Side-chain swaps in a minibinder against a lipoprotein with a Yx(FWY)xxD motif

The target lipoprotein, possibly one domain of it: MLKISSTLKALLTAAALASSGLAFAAEPGMAQDGILTQHSGLTLYTFDKDSGGKSACNDQCAVNWPPLFAEATDKPSGKWTTIKRDDGKMQWAYDGKPVYGYKDDKKAGDKTGDGKGGAWHVVKP

The starting binder, 86 residues long: GLERILRRVRRELRRAYPERRVRRMMRRIRRAAERALAIPPSNPKAINRKYGILGEEFERIKEEYGMTPEMADRMDDLMEGLIFLN

The two are predicted to dock like this:
């Protein structure tokens, strides 16, 4: 007399799918004009001194090159993953490489950080 | 490389200071740059330490000699060029 109804199974399945769907909708950026950007249109960069999926850009470097911060609950999606920074904050990575903005980019389409120090590059997804 | 960036630093300083002061500033900046570049690139803290070394010296120079905000911004860009050189 204690059989779980098909309706109860459907509700549990629907809840699981809804949670998964929210995770897929949370990608932090996209390609625009052949380069990776935030949803605002501000350009994202990789740093050649990063290695092993770890950020070498902390403190003042991170003031000038703001990490694309992630929330602790953000989930990987496609080429997007998260890494833990030295200070415990989470950062987005694309194709295994941590990504950053640049302080002097003011509007969508700015890419004034490209080639800086020979070490900062736009991402071509 | 290093010499190209230092020539640009010298050029900017010449716009605002007499040559004797420029020479003194350039010796300090070169010394700081050489100390920063001596940190092995493989050191995981290298970038942070370079910002400390060069950042402190550039801020001291700005304080001692005074700079317009516009010149200070250009000097900070050149400082980052030194930090990321290796």
């Amino acid at each position: 007399m204690l059989k779980i109804s098909s309706t109860l199974k459907a509700l549990l399945t629907a809840a699981a799918l809804a949670s998964s769907g929210l995770a897929f909708a949370a990608e932090p950026g996209m390609a625009q004009d052949g380069i990776l950007t935030q949803h605002s249109g501000l350009t994202l960069y990789t740093f050649d001194k990063d290695s092993g999926g770890k950020s070498a850009c902390n403190d003042q470097c991170a003031v000038n090159w703001p990490p694309l911060f992630a929330e602790a609950t953000d989930k990987p999606s496609g080429k997007w993953t998260t890494i833990k920074r030295d200070d415990g904050k989470m950062q987005w990575a694309y194709d295994g490489k941590p990504v950053y903005g640049y302080k002097d980019d003011k509007k969508a389409g700015d890419k004034t950080g490209d080639g800086k120090g020979g070490a900062w590059h736009v991402v071509k997804p | 490389g290093l010499e190209r960036i230092l020539r640009r630093v010298r050029r900017e300083l010449r716009r605002a200071y007499p040559e004797r002061r420029v020479r003194r500033m350039m010796r300090r900046i070169r010394r700081a740059a050489e100390r920063a570049l001596a940190i092995p690139p493989s050191n995981p803290k290298a970038i942070n330490r370079k910002y400390g070394i060069l950042g402190e010296e550039f801020e001291r120079i700005k304080e001692e000699y005074g700079m317009t905000p516009e010149m200070a911004d250009r000097m900070d860009d050149l400082m980052e060029g030194l930090i990321f050189l290796n």

The site is largely made of target loops, which carry charged residues such as Lys49, Asp59, Asp86 and Asp104. Between them lie a helical stretch with Gln60, Cys61 and Asn64, and the aromatic strand residues Phe47 and Trp120. The binder approaches with helices 3 and 4, the loop before helix 3 and its C-terminal end.

All structures and outcomes here are computed, and none rests on a measured affinity. Each design swaps binder residues in the reference, meaning the best design so far, and is compared with it.

Design 1. The variant with lysine 45 to aspartate and isoleucine 47 to methionine is predicted to engage the target much less strongly than the reference, here the starting binder. Loop residue Lys45 forms a salt bridge with the target's Asp86, while Ile47 on helix 3 rests against the target's Phe47 and Cys61. The variant cannot be placed reliably, so its contacts are unknown. Charge reversal beside Asp86 and a more flexible chain at 47 are both plausible causes.

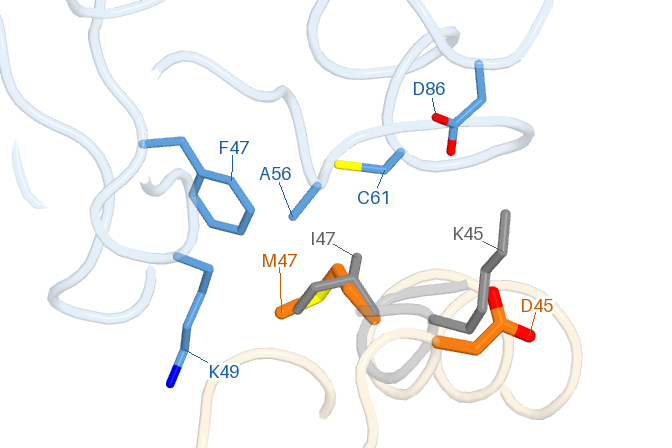
Lysine 45 to aspartate and isoleucine 47 to methionine, with old side chains gray, new ones orange, and the target's Phe47, Lys49, Ala56, Cys61 and Asp86 blue. In every panel, a dashed line is a polar contact in that particular model; a bond that most other predictions lack is treated as absent in the text.

Design 2. All told, the asparagine 86 to methionine variant is predicted to bind more weakly. The binder's last residue makes a backbone hydrogen bond to the target's Lys49, and with methionine the binding arrangement becomes uncertain. Methionine has the same backbone atoms, so that contact does not explain the loss.

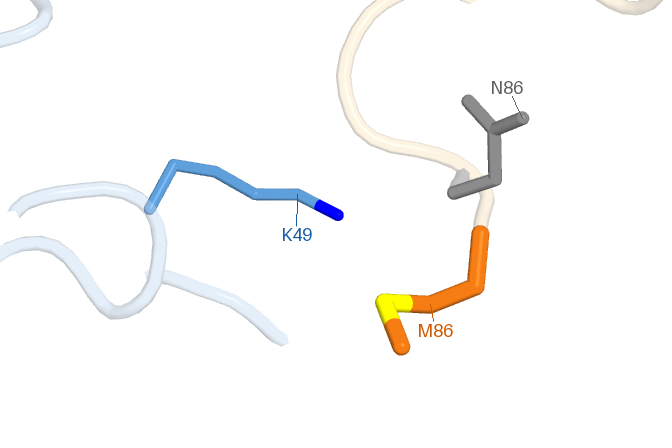
Asparagine 86 to methionine, shown with the target's Lys49.

Design 3. If isoleucine 47 to methionine is combined with methionine 79 to tyrosine, binding is expected to be much poorer. Met79 on helix 4 has no lasting contact with the target, and the variant yields no dependable complex. Suspicion falls on disturbed packing between Ile47 and the target's Phe47 and Cys61, although a bulky ring at 79 could also upset the binder's own fold.

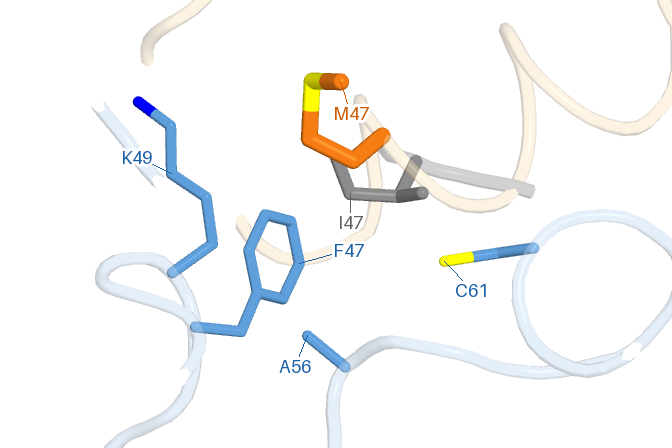
Isoleucine 47 to methionine, shown with the target's Phe47, Lys49, Ala56 and Cys61.

Design 4. The aspartate 77 to glutamate variant is modelled as engaging the target much less strongly than the reference. Asp77 on helix 4 sits near a like charge, the target's Asp104. Glutamate reaches one carbon farther and may worsen that repulsion, but the variant's position is too uncertain to confirm this.

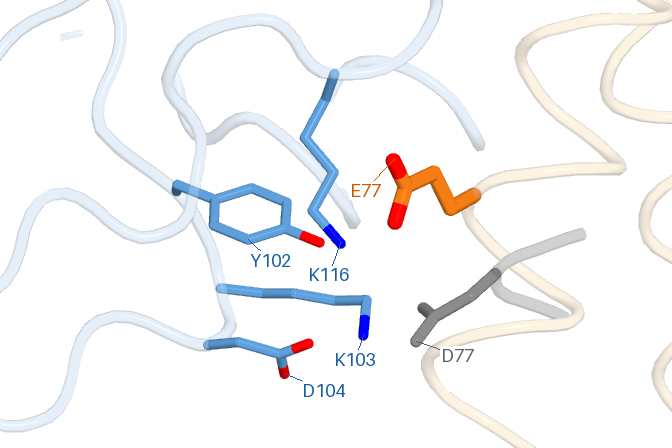
Aspartate 77 to glutamate, shown with the target's Tyr102, Lys103, Asp104 and Lys116.

Design 5. Overall, the variant with aspartate 77 to histidine and phenylalanine 84 to tryptophan is predicted to bind far more weakly. Histidine removes the negative charge near the target's Asp104, while tryptophan enlarges a helix 4 ring already lying against the target's Phe47, Gly117 and Trp120. No credible arrangement emerges. Both swaps add bulk, so crowding at either position could be responsible.

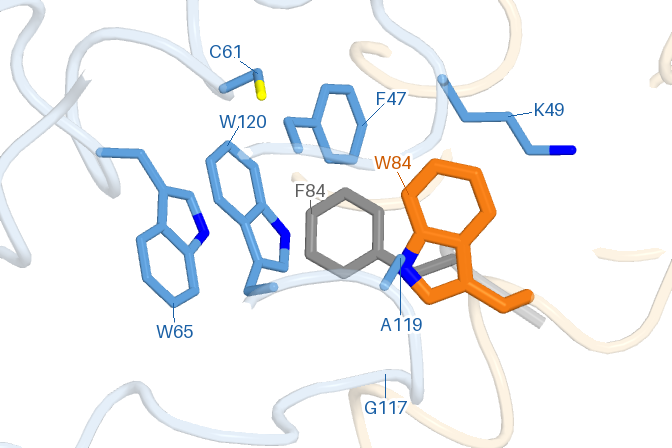
Phenylalanine 84 to tryptophan, shown with target residues including Phe47, Gly117 and Trp120.

Design 6. If glutamate 80 is changed to methionine, predicted binding is much poorer. Glu80 on helix 4 lies against the target's Asn64 and hydrogen bonds to it, whereas the variant finds no settled position. Methionine offers similar reach without the carboxylate, which suggests that the polar tip matters.

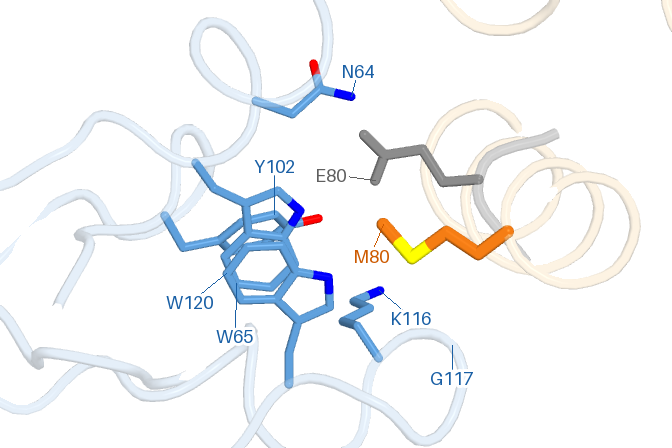
Glutamate 80 to methionine, shown with target residues including Asn64, Trp65 and Trp120.

Design 7. The glutamate 80 to leucine variant is predicted to engage the target far less strongly than the reference. Leucine cannot hydrogen bond to the target's Asn64, and the complex is again poorly defined. With both flexible and branched hydrophobic chains faring badly, packing alone seems insufficient here.

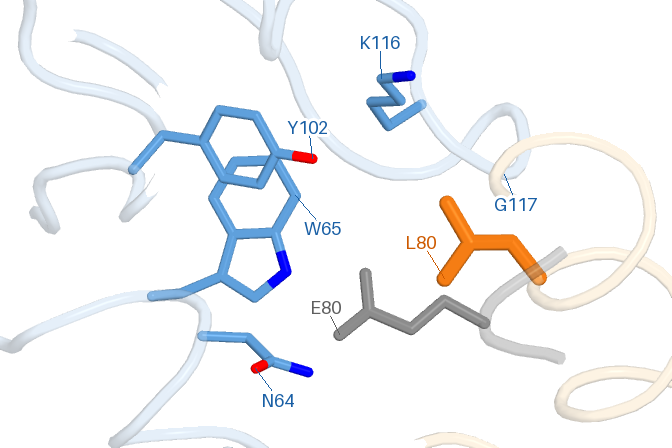
Glutamate 80 to leucine, shown with target residues including Asn64, Trp65 and Lys116.

Design 8. All told, the variant with asparagine 48 to aspartate and glycine 52 to arginine is predicted to bind more strongly. Both positions are on helix 3. Asn48 touches and hydrogen bonds to the target's Asp59. Asp48 instead lies against the target's Asn58 and hydrogen bonds to both its side chain and its backbone, despite the like charge of Asp59 nearby. The binder's Ile47 also gains contact with the target's Lys49.

Position 52 has no lasting target contact before or after, but replacing glycine may steady the helix, so neither swap gets sole credit. Both are carried into the new reference.

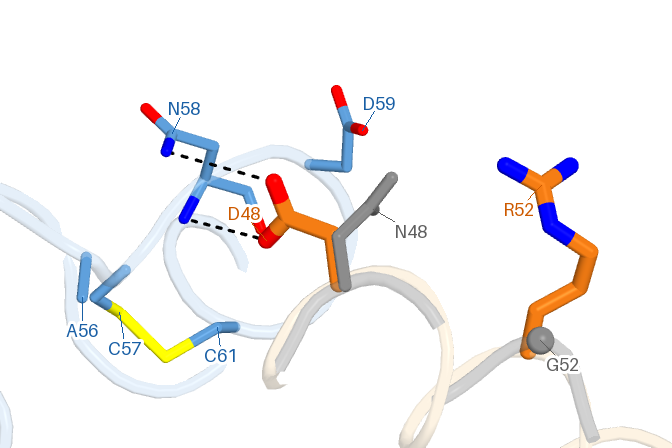
Asparagine 48 to aspartate and glycine 52 to arginine, shown with target residues including Asn58, Asp59 and Cys61.

Design 9. If lysine 45 is changed to arginine, binding is expected to be comparable. The salt bridge to the target's Asp86 disappears, and Arg45 finds no regular partner. That bridge therefore seems to contribute little, though the retained positive charge may still help. The reference keeps lysine.

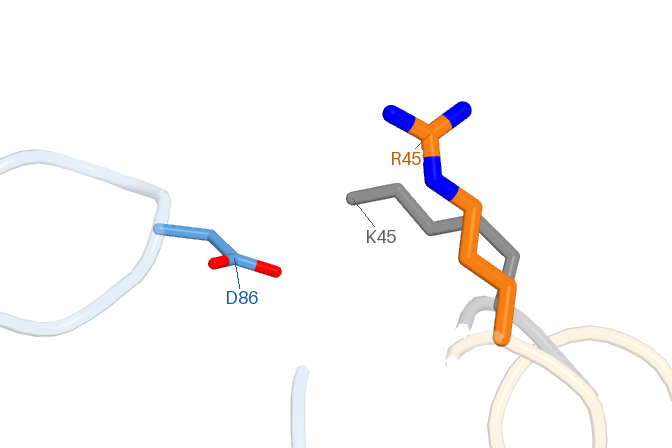
Lysine 45 to arginine, shown with the target's Asp86.

Design 10. The tyrosine 51 to phenylalanine variant is predicted to engage the target about as strongly as the reference. Either ring, projecting from helix 3, lies against the target's Gln60 and Cys61. In this arrangement the hydroxyl appears dispensable. The reference keeps tyrosine.

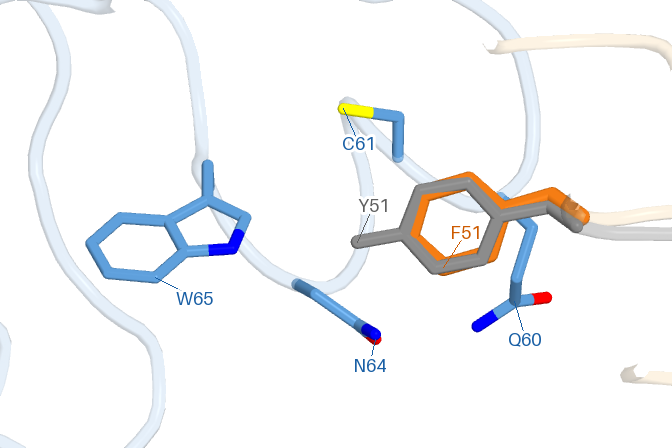
Tyrosine 51 to phenylalanine, shown with the target's Gln60, Cys61, Asn64 and Trp65.

Design 11. Taken together, isoleucine 47 to methionine and glycine 81 to aspartate give far weaker predicted binding. Ile47 now nestles against the target's Phe47, Lys49 and Cys61, and Gly81 on helix 4 just grazes the target's Gly117. The variant has no trustworthy placement. Methionine at 47 keeps appearing in weaker designs, but never alone, and here aspartate also adds bulk and charge where there may be little room.

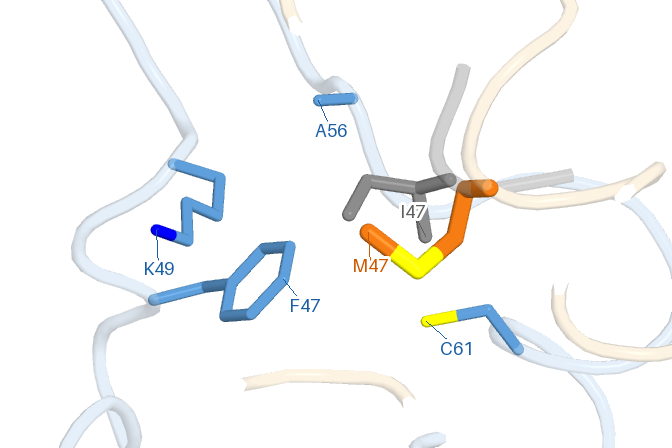
Isoleucine 47 to methionine, shown with the target's Phe47, Lys49, Ala56 and Cys61.

Design 12. If aspartate 48 is changed to alanine, binding is expected to be much poorer. Alanine cannot make the hydrogen bonds to the target's Asn58, and the modelled complex becomes unreliable. Removing the like charge near the target's Asp59 does not compensate, which suggests that those bonds anchor helix 3.

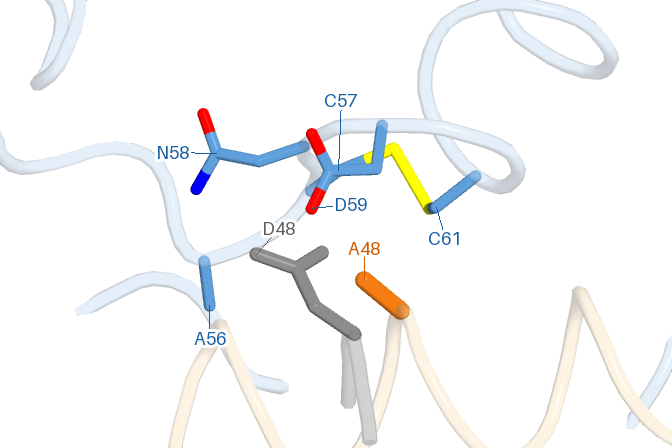
Aspartate 48 to alanine, shown with target residues including Asn58 and Asp59.

Design 13. The phenylalanine 84 to serine variant is predicted to engage the target much more strongly than the reference. Phe84 lies against the target's Phe47, Gly117, Ala119 and Trp120, with a backbone hydrogen bond to the target's Lys49. Ser84 keeps only that bond, and contacts shift elsewhere. The salt bridge to the target's Lys116 passes from the binder's Asp77 to its Asp73, which also nears the target's Asp104. The binder's Ile47 trades the target's Cys61 for Ala56, and its Glu80 loses the hydrogen bond to the target's Asn64.

A plausible reading is that the ring props helix 4 in a less favorable position and a small residue lets it settle. Ser84 joins the reference.

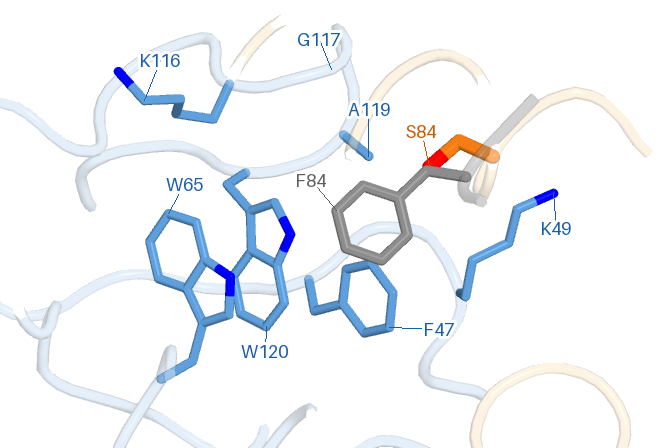
Phenylalanine 84 to serine, shown with target residues including Phe47, Lys49, Gly117 and Trp120.

Design 14. All told, the aspartate 48 to lysine variant is predicted to bind far more weakly. Asp48 now lies near the target's Asp59 and Asp86, so a positive charge might seem a better match, yet the variant has no well-defined position. Lysine is long and cannot accept hydrogen bonds from the target's Asn58. That local fit apparently matters more than the surrounding charge.

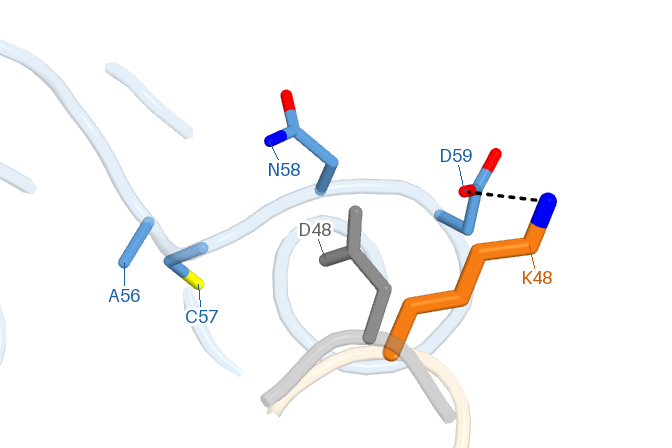
Aspartate 48 to lysine, shown with target residues including Asn58 and Asp59.

Design 15. If isoleucine 47 to aspartate is paired with glycine 81 to asparagine, predicted binding is much poorer. Ile47 covers the target's Phe47, Lys49 and Ala56, and Gly81 still skims the target's Gly117. No convincing complex remains. Burying a carboxylate against a largely nonpolar patch would be costly, but any side chain at 81 might also obstruct the approach.

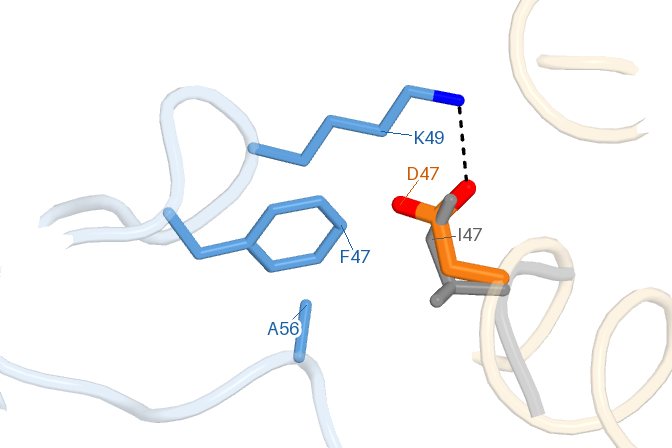
Isoleucine 47 to aspartate, shown with the target's Phe47, Lys49 and Ala56.

Design 16. The glycine 55 to tryptophan variant is predicted to engage the target more strongly than the reference. Gly55 on helix 3 makes no regular contact, whereas Trp55 spreads across the target's Gln60, Asn64 and Lys103. The binder's Tyr51 also comes to rest against the target's Asn64 and hydrogen bonds to that residue and to Trp65. The broad ring probably helps by covering unused surface, and its flat face suits amide groups and the carbon chain of lysine. Trp55 joins the reference.

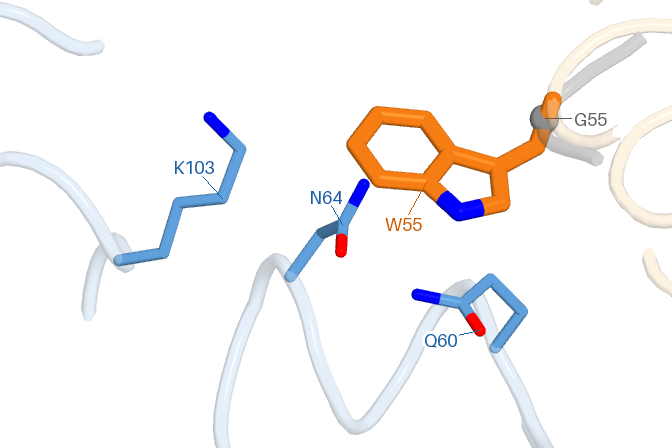
Glycine 55 to tryptophan, shown with the target's Gln60, Asn64 and Lys103.

Design 17. Overall, the variant with aspartate 48 to phenylalanine and tyrosine 51 to glutamine is predicted to bind much more weakly. Phenylalanine cannot hydrogen bond to the target's Asn58, and glutamine lacks the ring that covers the target's Gln60, Cys61 and Asn64. The variant cannot be positioned with confidence. Earlier swaps at 48 suggest that change could suffice, so the cost at 51 is unknown.

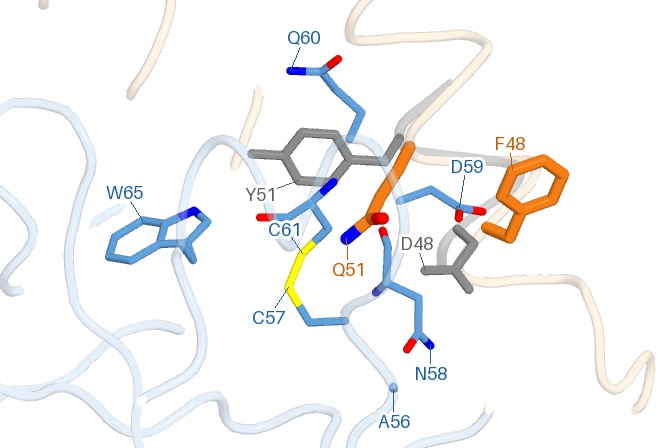
Aspartate 48 to phenylalanine and tyrosine 51 to glutamine, laid onto the earlier design's pose, with target residues including Asn58, Gln60 and Cys61.

Design 18. If glutamate 80 is changed to lysine, binding is expected to be far poorer. In this reference, Glu80 hydrogen bonds to the target's Trp65 and Trp120 and lies against the target's Trp65 and Lys116. The variant's placement is uncertain. Lysine cannot accept bonds from tryptophan NH groups and would bring a positive charge beside Lys116. Together with methionine and leucine, it points to a need for an acceptor here.

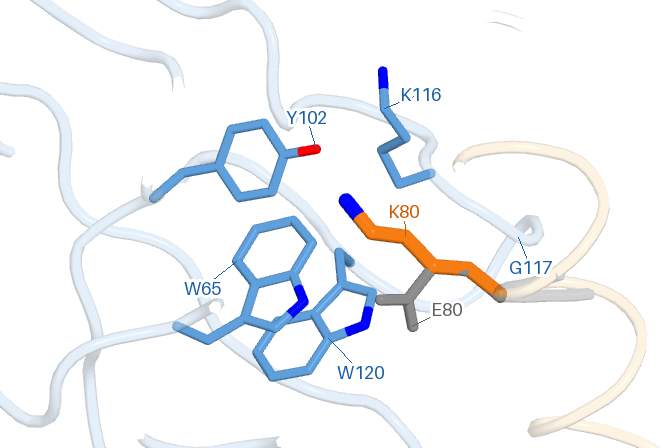
Glutamate 80 to lysine, laid onto the earlier design's pose, with target residues including Trp65, Lys116 and Trp120.

Design 19. The variant with aspartate 48 to glutamate and aspartate 76 to lysine is predicted to engage the target much less strongly than the reference. Asp76 on helix 4 forms a salt bridge with the target's Lys103 while lying near the target's Asp104. The variant gives no reliable arrangement. Lysine would turn that bridge into repulsion, and the longer glutamate at 48 may overshoot the target's Asn58, so either swap could be responsible.

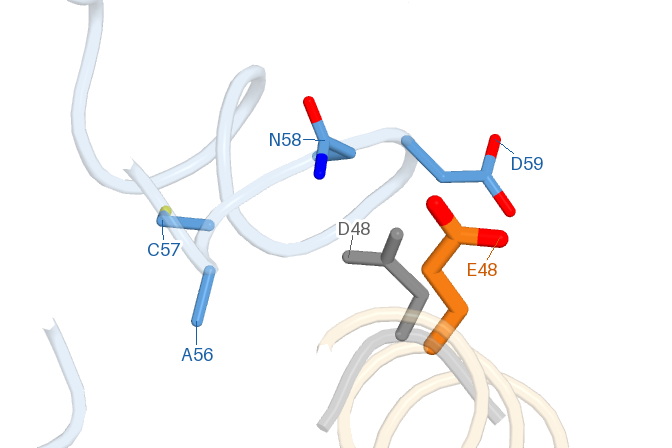
Aspartate 48 to glutamate, shown with target residues including Asn58 and Asp59.

The best overall is design 16, which carries asparagine 48 to aspartate, glycine 52 to arginine, glycine 55 to tryptophan and phenylalanine 84 to serine. It has a confidently modelled interface and is predicted to bind far better than the starting binder.

Its sequence: GLERILRRVRRELRRAYPERRVRRMMRRIRRAAERALAIPPSNPKAIDRKYRILWEEFERIKEEYGMTPEMADRMDDLMEGLISLN

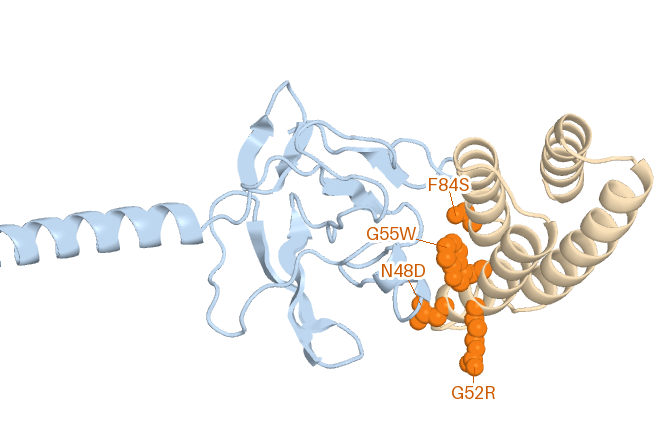
The whole final complex, with the target pale blue, the binder pale orange and side chains that differ from the start as orange spheres.

On helix 3, the predictions favor a short hydrogen-bond acceptor at 48, with aspartate facing the target's Asn58, and aromatic rings at 51 and 55 over the target's Gln60 and Asn64. Phenylalanine matches tyrosine at 51 before Trp55 is present, but would lack the hydrogen bonds tyrosine makes afterwards. Isoleucine is the safest choice at 47, against the target's Phe47, Lys49 and Ala56, although it is never swapped alone.

On helix 4, they favor glutamate at 80, bonded to the target's Trp65 and Trp120, and a small residue such as serine at 84. The binder's Asp73 and Asp76 pair with the target's Lys116 and Lys103 respectively, though neither is tested in isolation. The binder's Asp77 lies against the target's Lys116 and hydrogen bonds to the backbone of its Gly117.

The predictions argue against alanine or lysine at 48, hydrophobic or positive chains at 80, a longer acid at 77 and methionine at 86. More tentatively, they argue against adding a side chain at 81. Nearby charge and hydrophobic contact are unreliable guides by themselves on this surface: predicted binding improves with an acid beside the target's Asp59, and improves greatly when a well-packed ring at 84 is removed.